Student: This target, a transcriptional repressor from a Syntrophomonadaceae bacterium, offers a helical surface with small hydrophobic side chains set among polar ones. How does a minibinder cover the greasy parts while satisfying the amides around them?

The target sequence is MNKETDGKQRTYRNSRQRQAILTVIQNGHSHLSAEDIYEQVRLVYPRISLGTVYRNLDILSEQGRIHRITFADGKSRFEVADDHHHHLICLLCGSIEDLPQCPMDPEMKQYISETGFQPVKHQFEIYGYCNRCQRRDCCPLHDAKQQL

The starting binder is PPPVLAVALERSPEEIVVRLRLFAGGRVETQTVRFPPDASDAEISDRLFDEILRIIRRAGRPVTMIYQAPDDGPDVDFEMITRLFRRVRYALQ

A model of the two together, with the target as the first chain:
Amino acid sequence: MNKETDGKQRTYRNSRQRQAILTVIQNGHSHLSAEDIYEQVRLVYPRISLGTVYRNLDILSEQGRIHRITFADGKSRFEVADDHHHHLICLLCGSIEDLPQCPMDPEMKQYISETGFQPVKHQFEIYGYCNRCQRRDCCPLHDAKQQL
Amino acid sequence: PPPVLAVALERSPEEIVVRLRLFAGGRVETQTVRFPPDASDAEISDRLFDEILRIIRRAGRPVTMIYQAPDDGPDVDFEMITRLFRRVRYALQ
């Protein structure tokens, strides 16, 4: 097997395992340890090593996809670092629409910058009813829409 | 250990096959959902949303969802599955 072909196959395998690791972090219990992640991922990738899990966690952290949190016991935990937490969330069906731009007021952004505070992340979520759910008889907005 | 629901999606010229594997108590329960090969992402995600939500509610305890990308070929479904998982998580809150 030539070096170029071998590198592509390793890249695909690492990417698939890394995607599985990411989905565990996104959808598991908050603040998972590497060992917790390993035990869950090995159900679908039985030959994965703990070392491979750590390597992929380092890659995901370097990519800004997850944050590493170290507790007082010296053990690291992992959470999703989603800097696109600007969402419209439907209360009936749970559909999620991403806002295309940060909704933060430019004046607030400038204020934060002038104080010297270094922001790390923020979240912005609006809860309501999507167009699909608004057409359903069970939508709570029907009375309000009639009055408008 | 908490239950794990693994979602694997395989595309072929004949069909799209989604395997839903619930790992709980040392056992694996498998459900297969099939789609025509030209099914849209919306059709796939809406059907899987209903099936996954039913599985998790029957389990009666929190379930971790994991995506298993196909072994061969490009993975074109990661974003759809990730968005689907987020929808399920919000519906359970």
């Amino acid at each position: 097997m030539n070096k170029e072909t071998d590198g592509k196959q390793r890249t695909y395998r690492n990417s698939r395992q890394r995607q599985a690791i990411l989905t565990v972090i996104q959808n598991g219990h908050s603040h998972l340890s590497a060992e917790d992640i390993y035990e869950q991922v090995r159900l679908v990738y039985p030959r994965i090593s703990l070392g491979t899990v750590y390597r992929n966690l380092d890659i995901l952290s370097e990519q800004g996809r997850i944050h590493r949190i170290t507790f007082a016991d010296g053990k690291s935990r992992f959470e999703v670092a989603d800097d696109h937490h600007h969402h419209l969330i439907c209360l009936l069906c749970g559909s999620i629409e991403d806002l295309p731009q940060c909704p933060m007021d430019p004046e607030m952004k400038q204020y934060i910058s002038e104080t010297g505070f270094q922001p790390v992340k923020h979240q912005f979520e609006i809860y309501g009813y999507c167009n699909r759910c608004q057409r359903r008889d069970c939508c709570p907005l029907h009375d309000a829409k009639q009055q408008l | 250990p908490p239950p794990v629901l693994a979602v694997a999606l395989e595309r072929s010229p004949e069909e799209i096959v989604v395997r839903l594997r619930l790992f709980a108590g040392g056992r694996v329960e498998t459900q297969t959902v099939r789609f025509p090969p030209d099914a849209s992402d919306a059709e796939i995600s809406d059907r899987l949303f209903d099936e996954i939500l039913r599985i998790i509610r029957r389990a009666g305890r929190p379930v971790t969802m994991i995506y298993q990308a196909p072994d061969d070929g490009p993975d074109v479904d990661f974003e759809m599955i990730t968005r689907l998982f987020r929808r399920v998580r919000y519906a359970l809150q």

Tutor: It has to balance shape against hydrogen bonding. The structures here are computed, and each binding change reflects a model's assessment of the interface, not a measurement.

Student: What does the binder substitution E14R do?

Tutor: It scores level with the parent sequence. The charge reverses, but neither side chain in this loop makes steady target contact.

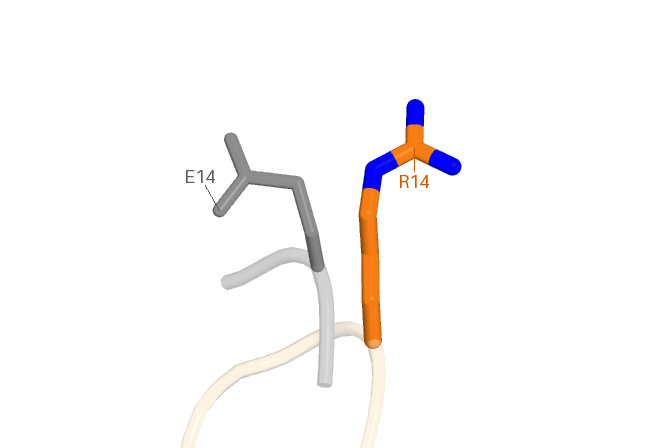
E14R has no target residue near enough to draw; close-ups show old side chains in gray, new ones in orange and target residues in blue. Here and below, any dashes link polar atoms that lie close in one sampled model; the text goes by what most predictions agree on, which may be fewer bonds.

Student: And M65F+F85N?

Tutor: That variant is predicted to bind worse. Both new residues hydrogen-bond to the target's Asn27, Phe65 through the backbone, but position 85 loses contact with the target's Thr23. Lost nonpolar cover may outweigh the new bonds, though neither substitution is isolated.

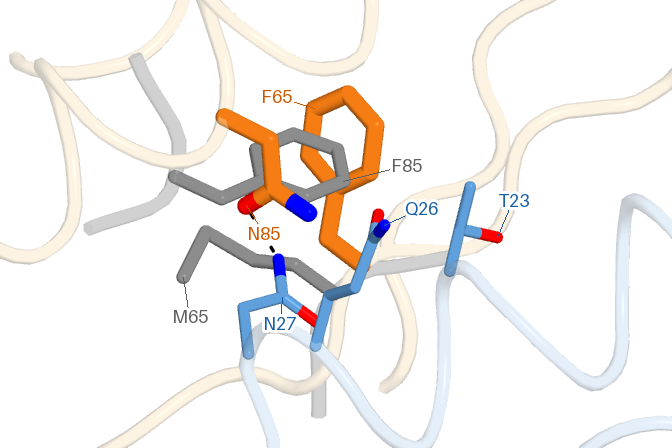
M65F+F85N, with target Thr23, Gln26 and Asn27.

Student: What about T64N+F78I+A91R?

Tutor: The predicted effect is neutral. Asn64 keeps threonine's hydrogen bond to the target's Gln40 but loses its Val24. Ile78 only grazes the target's Thr23, whereas phenylalanine lay against it and Gln19, and Arg91 just brushes the target's Cys93. The thinner packing is tolerated in this combination.

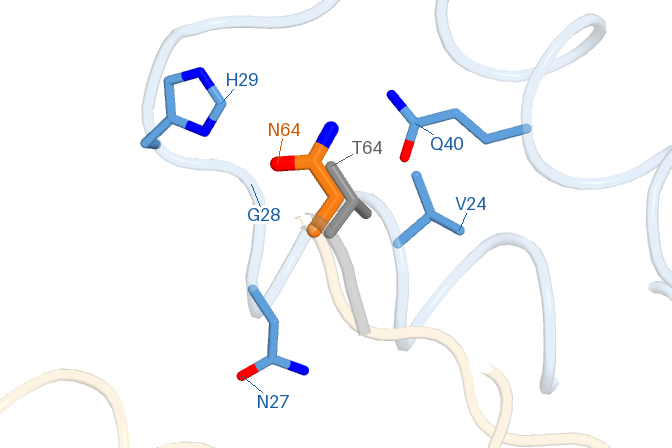
T64N, with target Val24, Asn27, His29 and Gln40.

Student: How does Y67L+D71E+T82Q fare?

Tutor: It scores below the parent sequence. Leu67 preserves tyrosine's contacts with the target's Thr23, while Glu71 gains a backbone hydrogen bond to the target's Arg16 and Gln82 bonds to its Gln26. These contacts don't explain the decline.

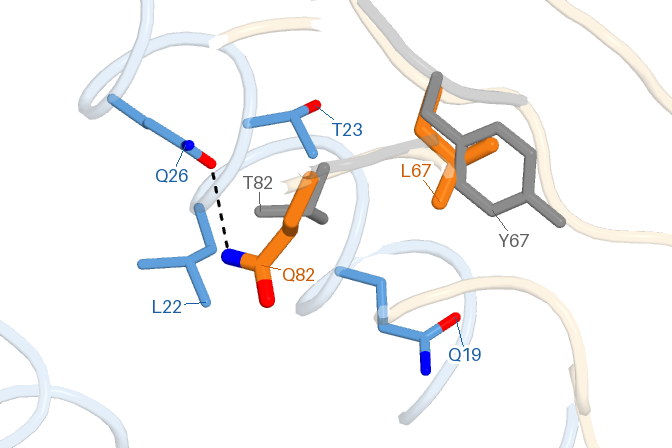
Y67L+T82Q, with target Gln19, Leu22, Thr23 and Gln26.

Student: F23T+F85Y+Y90N?

Tutor: Predicted binding is far weaker, with no reliable placement of the binder. Its Phe23 had covered the target's Leu43, and Phe85 the target's Thr23 and Asn27; Tyr90 had no steady contact. Making these positions more polar could disturb the interface or the fold.

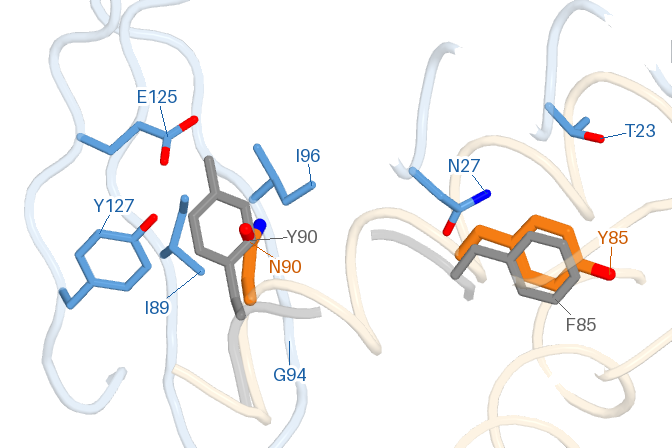
F85Y+Y90N, with target residues including Thr23, Asn27 and Ile96.

Student: What happens with I66G?

Tutor: It scores far below the parent sequence, and the binding arrangement becomes uncertain. Ile66, on the binder's fourth strand, fills a hydrophobic patch formed by the target's Ala20, Val24, Val41 and Val44. Glycine probably leaves that patch empty and loosens the strand.

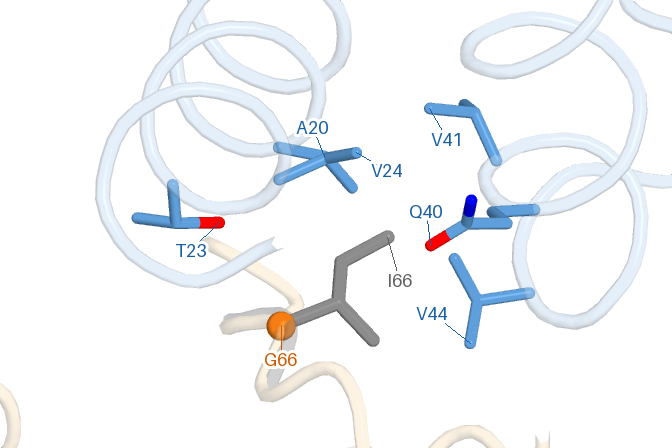
I66G laid onto the earlier design's pose, with target Ala20, Val24, Val41 and Val44.

Student: And Q68W+R87T?

Tutor: The predicted effect is strongly negative, without a trustworthy pose. The binder's Gln68 had rested against the target's Val44 and hydrogen-bonded to its backbone, while Arg87 had no steady contact. Tryptophan may fit poorly there, but R87T could contribute too.

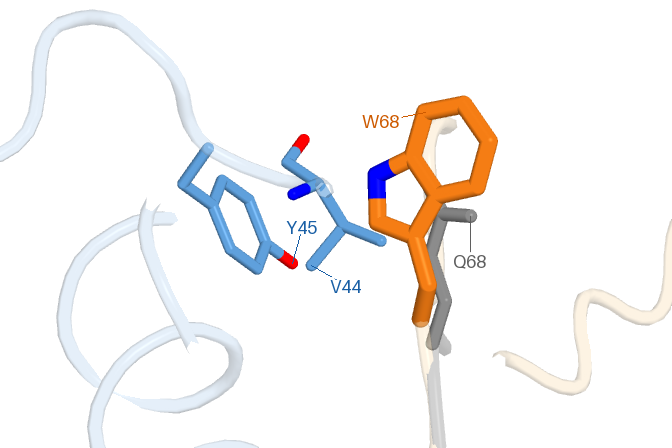
Q68W, with target Val44 and Tyr45.

Student: What does P70Q do?

Tutor: The prediction is essentially unchanged. Both versions of this binder loop make a backbone hydrogen bond to the target's Arg16, which apparently doesn't require proline.

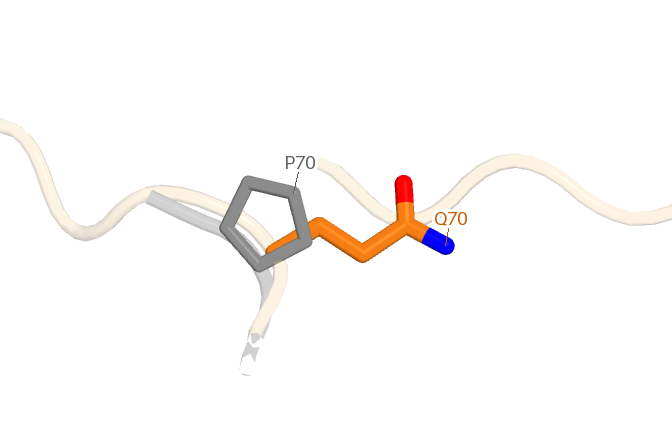
P70Q, with the old binder laid onto the new pose and no target residue near enough to draw.

Student: V4M?

Tutor: It is predicted to bind more weakly. Both residues, on the binder's first strand, touch the target's Gln40 and Leu43. Compact, branched valine may suit the spot better than flexible methionine.

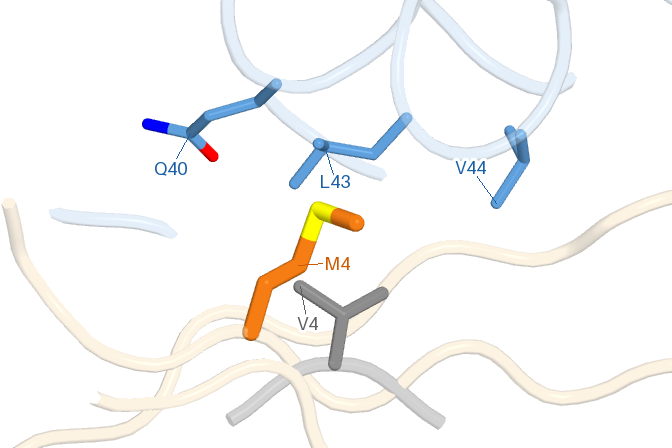
V4M, with target Gln40, Leu43 and Val44.

Student: How about S45E+I66V?

Tutor: This scores below the parent sequence. Valine, a carbon shorter than isoleucine, keeps the target's Ala20 and Val24 but loses its Val41 and Val44. Binder position 45 makes no steady contact either way, and the pair doesn't reveal which substitution is responsible.

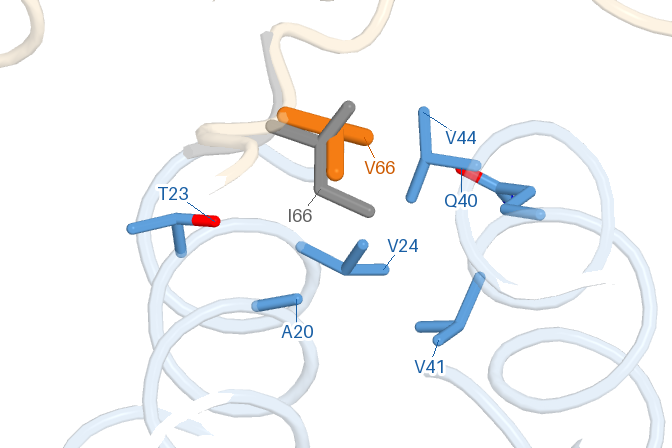
I66V, with target Ala20, Val24, Val41 and Val44.

Student: And R89M?

Tutor: There is no appreciable predicted change. Met89, on the binder's second helix, retains arginine's contact with the target's Asn27 and adds its His29, while the binder's Phe85 loses Asn27. The positive charge seems dispensable here.

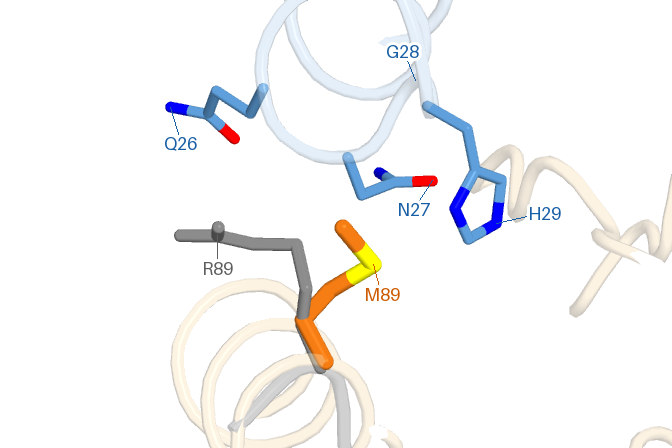
R89M, with target Gln26, Asn27 and His29.

Student: What about R87Q?

Tutor: The variant is predicted to bind worse. Neither residue steadily touches the target, so contacts offer no explanation.

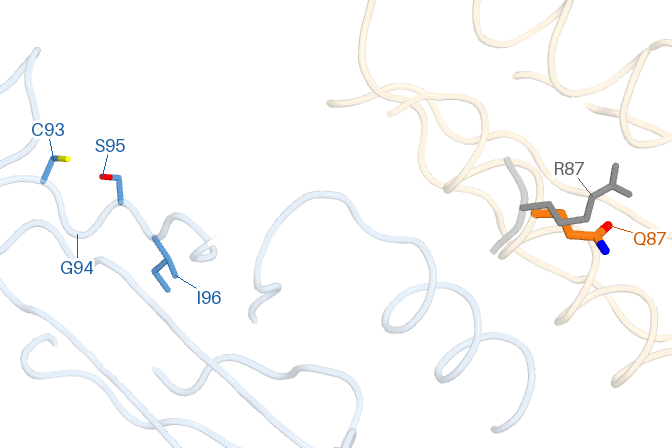
R87Q, with target Cys93, Gly94, Ser95 and Ile96.

Student: L9P+V28E+I66V?

Tutor: It scores above the parent sequence and replaces it. Val66 again keeps only the target's Ala20 and Val24, and binder positions 9 and 28 have no steady contacts before or after. However, the binder's Tyr67 now meets the target's Gln19, to which binder Asp75 also hydrogen-bonds. The binder may settle differently, though no one substitution earns the credit. Evidently valine's shorter reach need not be costly.

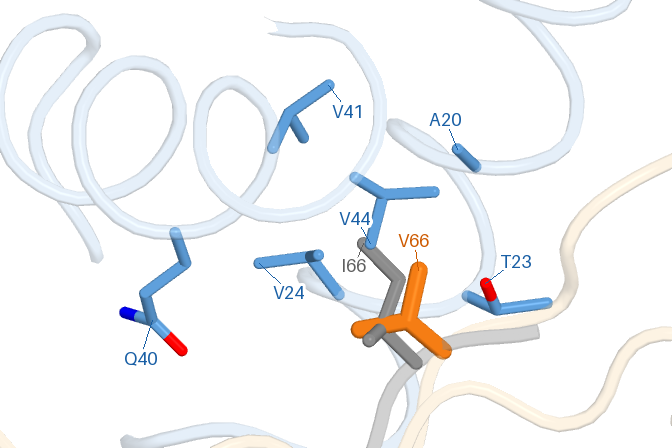
I66V, with target Ala20, Val24, Val41 and Val44.

Student: What does T82Y+F85M do to that sequence?

Tutor: It is predicted to bind more tightly, and both substitutions carry forward. The binder's Thr82 only skimmed the target's Thr23 and Gln26; tyrosine lies against its Leu22 and Gln26, with a backbone hydrogen bond to the latter. Met85 keeps the target's Thr23 but gives up Asn27. The binder's Val66 also reaches the target's Val44, while Arg89 loses a hydrogen bond to Asn27. Broader nonpolar coverage plausibly drives the gain.

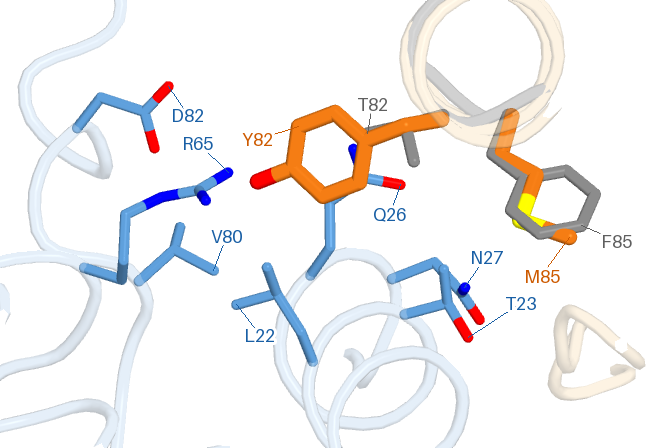
T82Y+F85M, with the old binder laid onto the new pose and target residues including Leu22, Thr23, Gln26 and Asn27.

Student: And V66S+F78L?

Tutor: That scores far below the parent sequence, with no dependable docking. Val66 had covered the target's Ala20, Val24 and Val44, and Phe78 its Gln19, Leu22 and Thr23. Given the glycine result, I suspect small, polar serine in the hydrophobic patch, though losing the ring may matter too.

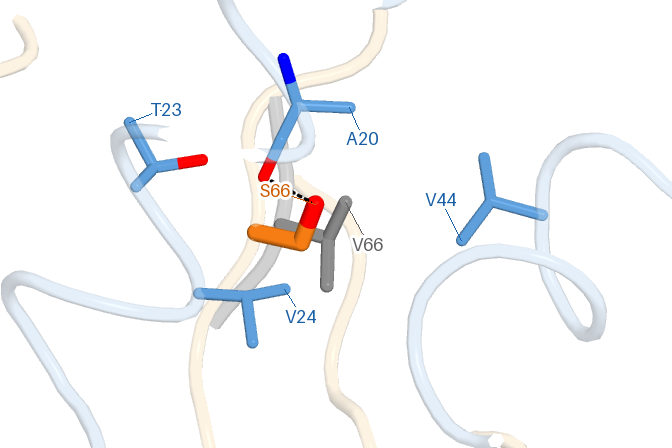
V66S, with target Ala20, Thr23, Val24 and Val44.

Student: What about A42R?

Tutor: The predicted effect is positive, so Arg42 joins the parent sequence. Neither residue, on the binder's first helix, makes steady target contact, leaving the gain unexplained.

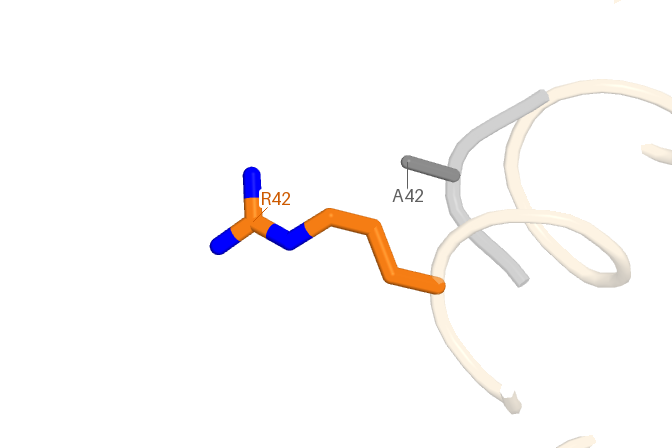
A42R, with no target residue near enough to draw.

Student: Q68M+R89N?

Tutor: It is predicted to bind more weakly. Met68 still touches the target's Val44, and Asn89 its Asn27, but arginine's hydrogen bond to the backbone of the target's Gln26 disappears. That loss may matter, although methionine was tolerated at 89 earlier and Q68M could be responsible.

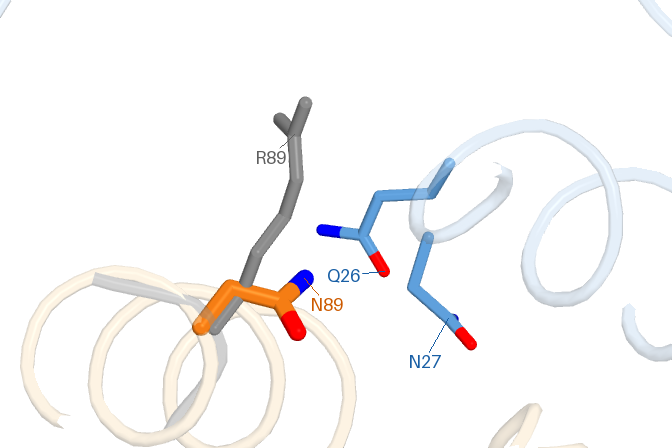
R89N, with the old binder laid onto the new pose and target Gln26 and Asn27.

Student: Which design comes out best overall?

Tutor: The one carrying L9P+V28E+A42R+I66V+T82Y+F85M. It scores far above the start, with a confidently predicted interface.

Its sequence is PPPVLAVAPERSPEEIVVRLRLFAGGREETQTVRFPPDASDREISDRLFDEILRIIRRAGRPVTMVYQAPDDGPDVDFEMIYRLMRRVRYALQ

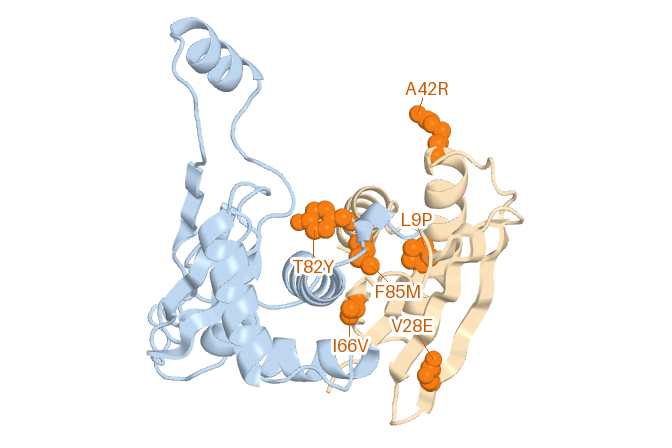
The final complex, with the target pale blue, the binder pale orange and side chains differing from the start as orange spheres.

Student: So what does this target want from a binder?

Tutor: The predictions favor a branched hydrophobic residue at binder position 66, over the target's Ala20, Val24 and Val44. Nearby, the best design keeps compact Val4 and aromatic Phe23 against the target's Leu43, and a hydrogen-bonding residue at 64 for its Gln40. They also favor large, mostly nonpolar side chains along the target's Leu22, Thr23 and Gln26, supplied by the binder's Phe78, Tyr82 and Met85. Around these, binder Tyr67, Asp75 and Arg89 hydrogen-bond to the target's Thr23, Gln19 and Gln26, respectively.

They disfavor glycine at binder position 66, methionine at 4 and glutamine at 87. Serine at 66 and tryptophan at 68 are suspect, though seen only in combinations. Extra hydrogen bonds alone do not ensure better predicted binding, so avoid trading hydrophobic coverage for them.